A binder to this site on a Paenibacillus copper chaperone faces a mixed surface: hydrophobic helix side chains lie beside a lysine-bearing strand whose backbone offers hydrogen bonds. The binder here is a nanobody. Nothing has been measured; the structures and outcomes alike are computed predictions.

Target: MNDIKVSVGNLCACKEAAIRNAFAGRGALAAINVQEGMIYISYDSRLIYFVEMLEMIEEQGCSVKKLIK

Starting nanobody: QVQLVETGGGLVQPGGSLKLSCAASGSLSGLLGMGWYRQAPGKQRELVATMLSEDDALSEDSVKGRFTISRDNAKNTVYLQMNSLKPEDTAVYYCNAIISRGRIKQYWGQGTQVTVSS

Predicted starting complex, target first:
Amino acid sequence: MNDIKVSVGNLCACKEAAIRNAFAGRGALAAINVQEGMIYISYDSRLIYFVEMLEMIEEQGCSVKKLIK
Amino acid sequence: QVQLVETGGGLVQPGGSLKLSCAASGSLSGLLGMGWYRQAPGKQRELVATMLSEDDALSEDSVKGRFTISRDNAKNTVYLQMNSLKPEDTAVYYCNAIISRGRIKQYWGQGTQVTVSS
Repeated sequence: MNDIKVSVGNLCACKEAAIRNAFAGRGALAAINVQEGMIYISYDSRLIYFVEMLEMIEEQGCSVKKLIK
Repeated sequence: QVQLVETGGGLVQPGGSLKLSCAASGSLSGLLGMGWYRQAPGKQRELVATMLSEDDALSEDSVKGRFTISRDNAKNTVYLQMNSLKPEDTAVYYCNAIISRGRIKQYWGQGTQVTVSS
């Protein structure tokens, strides 16, 4: 399991469940902090690539600003 | 559009070193990550190492301590210094950039062969 932080825009409490469910469907865990504009992801790099995780976030209406270790 | 050009691949004996370069042309505005993936015959493409935002580097455990990624922002170039090479490192190495400009886009180089064989 690997961990990464994603700094995002347009994040609100209204999107938290959809984001968690999308990542859970790929065997990943997303912890969302709306006040920070951050999504903390634990994932298996054999199961999902970076670009797929970022696309899942964009599909929920968020914009991706940075990838942080 | 972004084009990525890899150089530095080749044939090397076990224990040897190679340095890969990937030069980007075009704008890197919105860059989220730029680095290296590899694909060996019969295997899936896997992350090797990438430079993320704020000069953070991420690498797979199998190459930690042996491979070092670095970036020259003035040349829009990333490097992969590969030391203590093993036959298991034999693969095509691909440069990759992930850029956000409204939508996430992914760019790949053509790949460079690294062969580690005695």

Numbering is sequential along each chain, not by antibody convention, and residues are the nanobody's unless assigned to the target. Each variant modifies the best design so far, and its replacements are kept only where stated.

The first replacement, p.Asp56Arg, alters a CDR2 aspartate that touches target Lys69 and hydrogen-bonds to its backbone. Given this change, the model would expect diminished binding. Arginine keeps the contact but loses the bond, and its positive charge may repel the lysine.

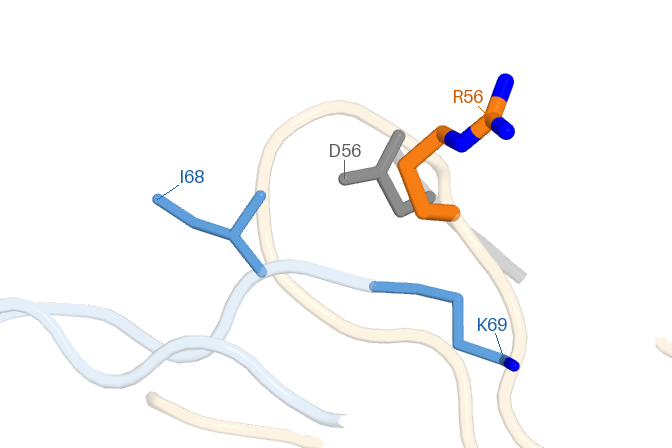
The p.Asp56Arg replacement (old side chain gray, new orange) beside target Ile68 and Lys69 (blue). Here and below, any dashes link polar atoms that lie close in one sampled model; the discussion ignores those that don't recur across predictions.

Next come p.Leu52Ile, p.Glu54Met and p.Ile104Met. Leu52 contacts target Ile4, Leu67 and Lys69; Glu54 forms a salt bridge with target Lys66; Ile104, in CDR3, covers target Leu54, Glu58 and Val64. This variant should, by prediction, bind less tightly than the starting design. The salt bridge, the contact with target Val64 from position 104 and Ser53's hydrogen bonds to target Leu67 disappear, and any of these losses could contribute.

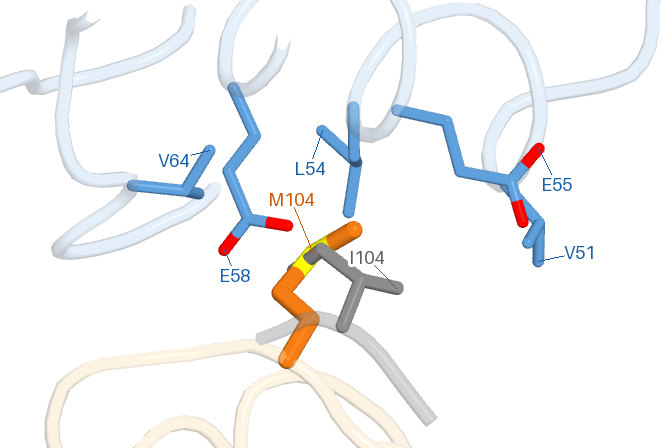
The p.Ile104Met replacement near target Leu54, Glu58 and Val64.

The combination p.Leu32Asn, p.Asp56Glu and p.Ile104Val brings in CDR1, where Leu32 rests against target Val64, Lys66 and Leu67. On this prediction, it would make binding much weaker. No reliable complex emerges; a polar amide and a shorter valine may cover the hydrophobic surface poorly.

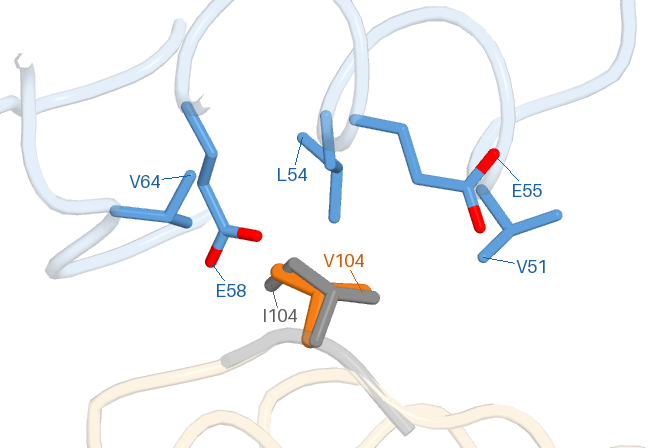
The p.Ile104Val replacement near target Leu54 and Val64.

With p.Leu32Met, p.Leu52Trp and p.Leu58Pro, both strand-facing leucines change, along with one lying on target Phe50. Affinity is estimated to be far lower than the starting design's. The nanobody cannot be placed with confidence, so tryptophan's bulk and proline's rigidity are only possible causes.

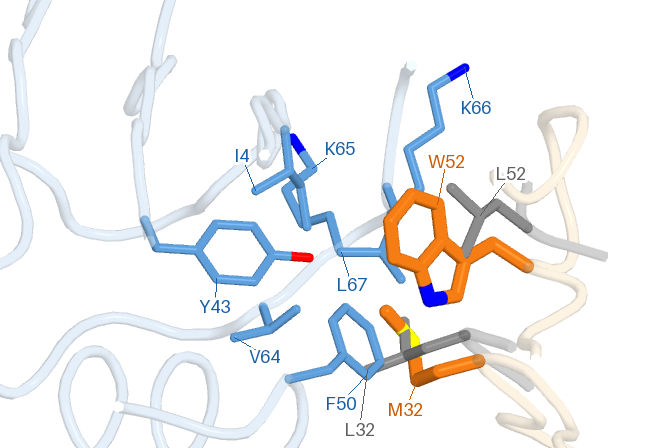
The p.Leu32Met and p.Leu52Trp replacements near target Ile4, Val64 and Leu67.

Within CDR2, p.Leu52Val, p.Asp56Glu and p.Ala57Leu alter residues surrounding target Lys69, to which Ala57's backbone hydrogen-bonds. Given these changes, the model would expect diminished binding. Val52 reaches only target Leu67, while Ser53's backbone pairing and Glu54's salt bridge are lost, suggesting a less well seated loop.

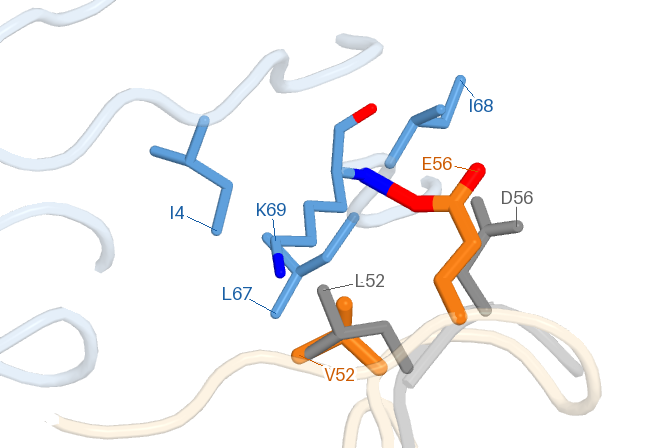
The p.Leu52Val and p.Asp56Glu replacements near target Leu67 and Lys69.

Another variant combines p.Leu32Thr, p.Ser53Asn and p.Arg103Val. Leu32 and Ser53 both meet target Lys66 and Leu67, whereas Arg103 only grazes target Glu58. It is predicted to bind far less tightly than the starting design. Its placement is too uncertain for contacts to explain why.

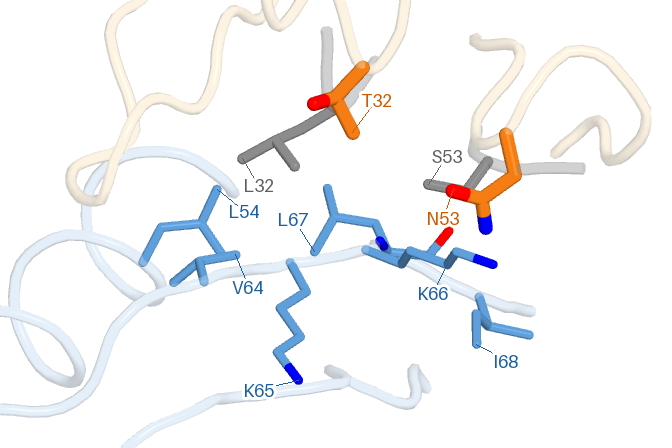
The p.Ser53Asn and p.Leu32Thr replacements, overlaid on the earlier design's pose, near target Lys66 and Leu67.

Alone, p.Leu32Met changes the leucine spanning target Val64, Lys66 and Leu67. On this prediction, it would make binding much weaker. Methionine merely brushes the strand, Leu47 leaves target Phe50, and Ile104 leaves target Val64. Hydrophobicity is apparently insufficient here: leucine's branched shape probably supports the neighboring packing.

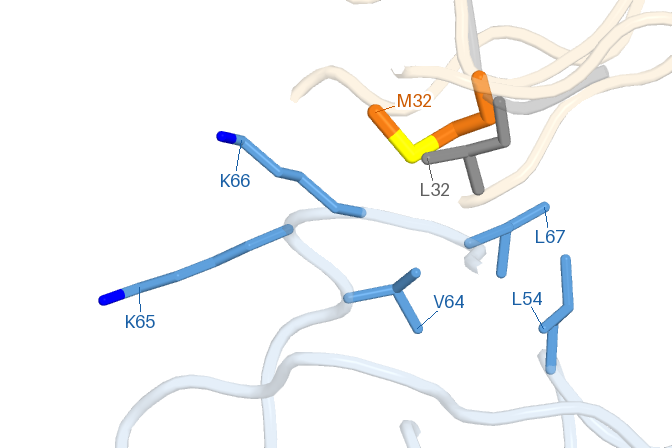
The p.Leu32Met replacement near target Val64, Lys65 and Leu67.

In CDR3, p.Ser100Thr adds a methyl group to a residue just reaching target Val64. Affinity is estimated to be higher than the starting design's, and the replacement is kept. Threonine lightly touches target Glu58 and Val64; Leu52 gains target Ile68 while Leu32 loses target Leu67. These shifts explain little, though threonine's branching may steady the loop.

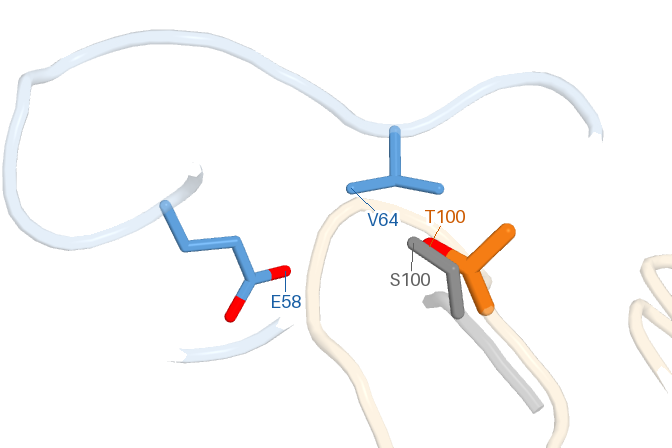
The p.Ser100Thr replacement near target Glu58 and Val64.

On this background, p.Leu52Phe and p.Ala57Leu alter neighbors of target Lys69, and p.Ile98Val shortens a residue on target Val51. Given these changes, the model would expect diminished binding. Phe52 and Val98 both reach target Phe50, but Ser53 and Leu57 lack the former hydrogen bonds. The aromatic ring may displace CDR2 from the strand.

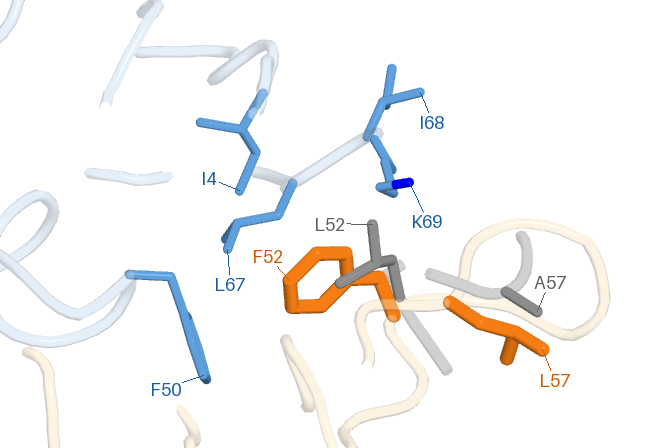
The p.Leu52Phe and p.Ala57Leu replacements near target Phe50, Leu67 and Lys69.

The replacements p.Ile98Leu, p.Arg103His and p.Ile104Arg affect CDR3 where it faces target Val51, Leu54 and Glu58. This variant is expected to bind far less tightly than the best design so far. No dependable arrangement is found; placing arginine's charge against a hydrophobic patch is one plausible cost.

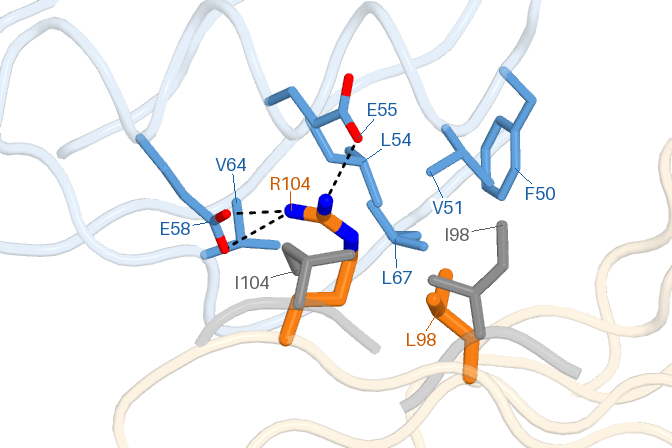
The p.Ile104Arg and p.Ile98Leu replacements near target Val51, Leu54 and Glu58.

With p.Leu32Ile, p.Leu58Ile and p.Gly102Ala, the residues changed are a leucine on target Val64 and Lys66, another on target Phe50, and a glycine skimming target Glu58. On this prediction, binding would be weaker. Ile32 packs only against target Leu67, and Arg45 loses its hydrogen bond to target Tyr49, although Ile58 retains target Phe50. Moving the branch point at position 32 may spoil the fit.

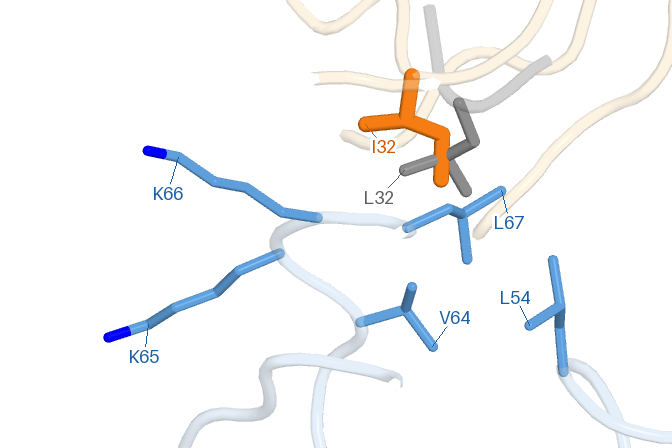
The p.Leu32Ile replacement near target Val64, Lys66 and Leu67.

The polar stretch of CDR2, which meets target Lys66, Leu67 and Lys69, receives p.Ser53Ala, p.Glu54Asp and p.Asp56Thr. Affinity is estimated to be far lower than that of the best design so far. Ala53 disengages, the salt bridge disappears, and Leu58 leaves target Phe50. Removing the serine hydroxyl plausibly helps release the loop.

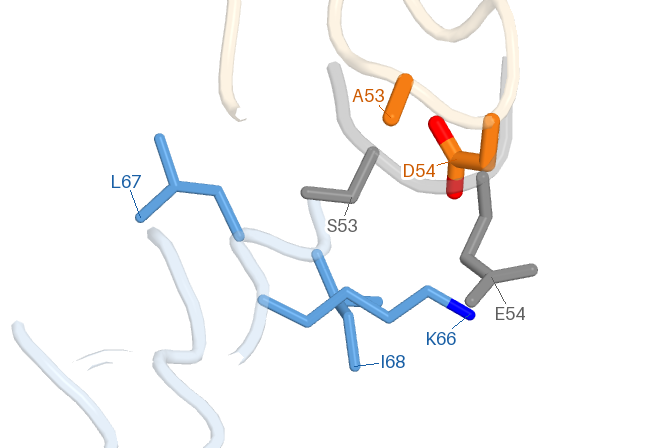
The p.Glu54Asp and p.Ser53Ala replacements near target Lys66, Leu67 and Ile68.

Next, p.Ser29Phe and p.Gly33Leu enlarge CDR1 residues without stable target contacts, while p.Leu58Met changes a partner of target Phe50. Given these changes, the model would expect improved binding, and all are kept. Leu33 and Ile98 now meet target Phe50, Met58 spans target Ile4, Phe50 and Lys69, and Phe29 stays unengaged. Fuller burial of the target's ring may outweigh the accompanying loss of Ser53's hydrogen bonds, though no replacement can be credited separately.

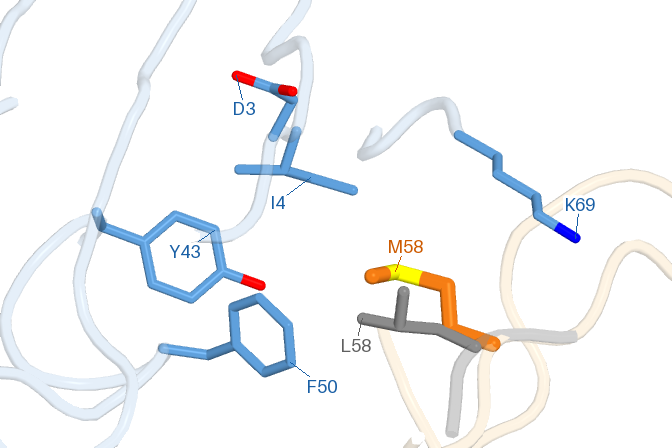
The p.Leu58Met replacement near target Ile4, Phe50 and Lys69.

The set p.Leu32Val, p.Ser53Ala and p.Ile104Trp alters both aliphatic partners of target Val64 and the serine touching target Lys66. This variant should, by prediction, bind far less tightly than the best design so far. Its binding geometry is unresolved; shrinking one partner while enlarging the other may disrupt their fit.

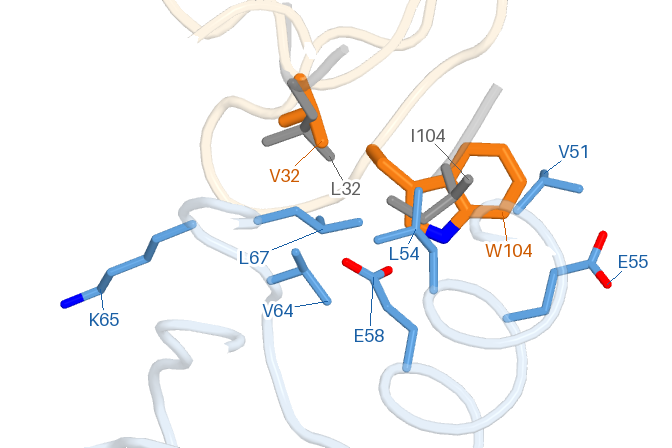
The p.Ile104Trp and p.Leu32Val replacements near target Leu54, Val64 and Leu67.

With p.Leu52His, p.Glu54Arg and p.Ile98Phe, the changes fall on a leucine along target Leu67 to Lys69, the glutamate paired with target Lys66, and an isoleucine on target Phe50 and Val51. On this prediction, binding would be much weaker. Without a trustworthy complex, charge repulsion and crowding remain conjectures.

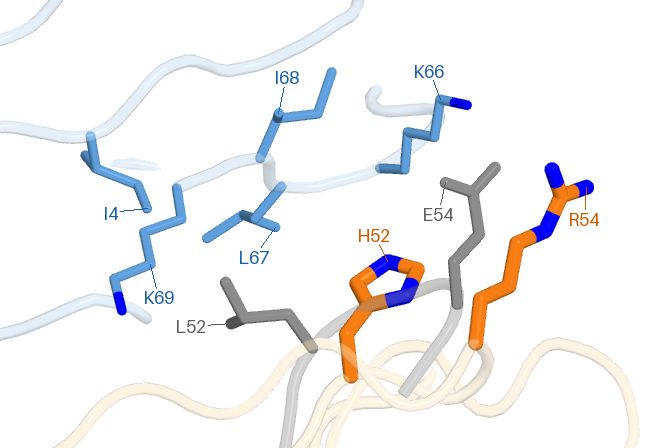
The p.Leu52His and p.Glu54Arg replacements, overlaid on the earlier design's pose, near target Lys66 and Leu67.

The combination p.Leu33Met, p.Gly102Asn and p.Ile104Leu changes a leucine on target Phe50, the glycine near target Glu58, and the isoleucine bridging the target's helix and Val64. Affinity is estimated to be far lower than that of the best design so far. Met33 adds target Leu67, Asn102 makes no lasting contact, and Leu104 loses target Val64. That loss may matter, but the contacts hardly explain so large a decline.

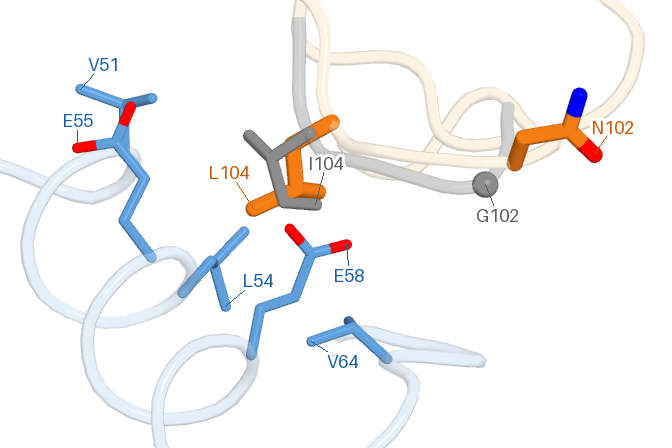
The p.Ile104Leu and p.Gly102Asn replacements near target Leu54, Glu58 and Val64.

In CDR2, p.Glu54Asp, p.Asp56Thr and p.Ala57Pro replace the salt-bridge partner of target Lys66, a now unengaged aspartate, and the alanine bonded to target Lys69. Given these changes, the model would expect improved binding, and all are kept. Asp54 rests against target Ile68, Thr56 grazes target Lys69, and Pro57 has no stable contact, while Ser53 regains its hydrogen bonds to target Leu67. Since Asp54 and Thr56 fare badly alongside Ala53 in an earlier background, the gain may depend on retaining serine, perhaps with proline organizing the loop.

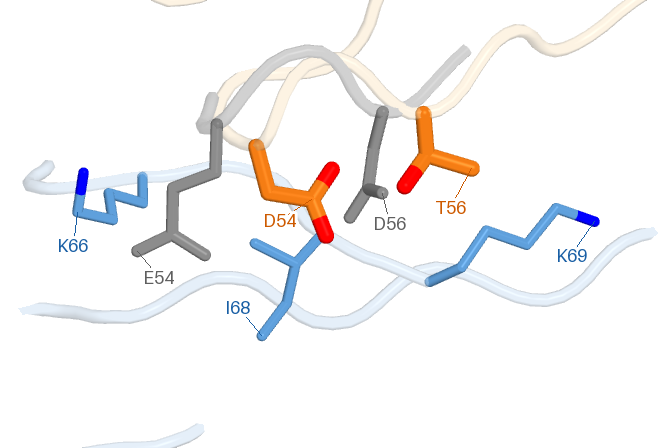
The p.Glu54Asp and p.Asp56Thr replacements near target Lys66, Ile68 and Lys69.

This variant is the best overall, with predicted binding far better than the starting design's. It carries p.Ser29Phe, p.Gly33Leu, p.Glu54Asp, p.Asp56Thr, p.Ala57Pro, p.Leu58Met and p.Ser100Thr.

Final nanobody: QVQLVETGGGLVQPGGSLKLSCAASGSLFGLLLMGWYRQAPGKQRELVATMLSDDTPMSEDSVKGRFTISRDNAKNTVYLQMNSLKPEDTAVYYCNAIITRGRIKQYWGQGTQVTVSS

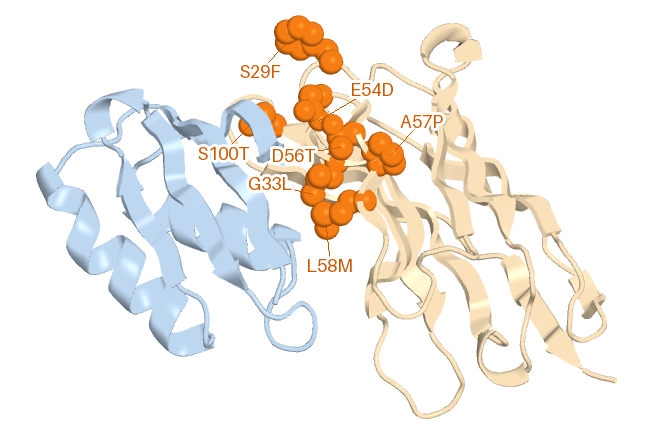
The final complex, with the target pale blue, the nanobody pale orange and the changed side chains as orange spheres.

For this target, the predictions favor closely fitted aliphatic packing beside a hydrogen-bonded strand. Leu32 and Ile104 flank target Val64; Leu33, Leu47, Met58 and Ile98 surround target Phe50; and Leu52 covers target Ile4, Ile68 and Lys69. Ser53 supplies a small hydroxyl side chain and backbone pairing at target Leu67. Threonine is preferred to serine at position 100, while the salt bridge to target Lys66 appears dispensable in a suitable loop.

The predictions disfavor methionine at position 32 and arginine at 56, each examined alone. Every variant replacing Leu32, Leu52, Ser53, Ile98 or Ile104 also fares worse, although mostly in combinations that obscure individual effects. The favored course is to preserve those side chains, even against conservative replacements, and to add hydrophobic coverage around target Phe50.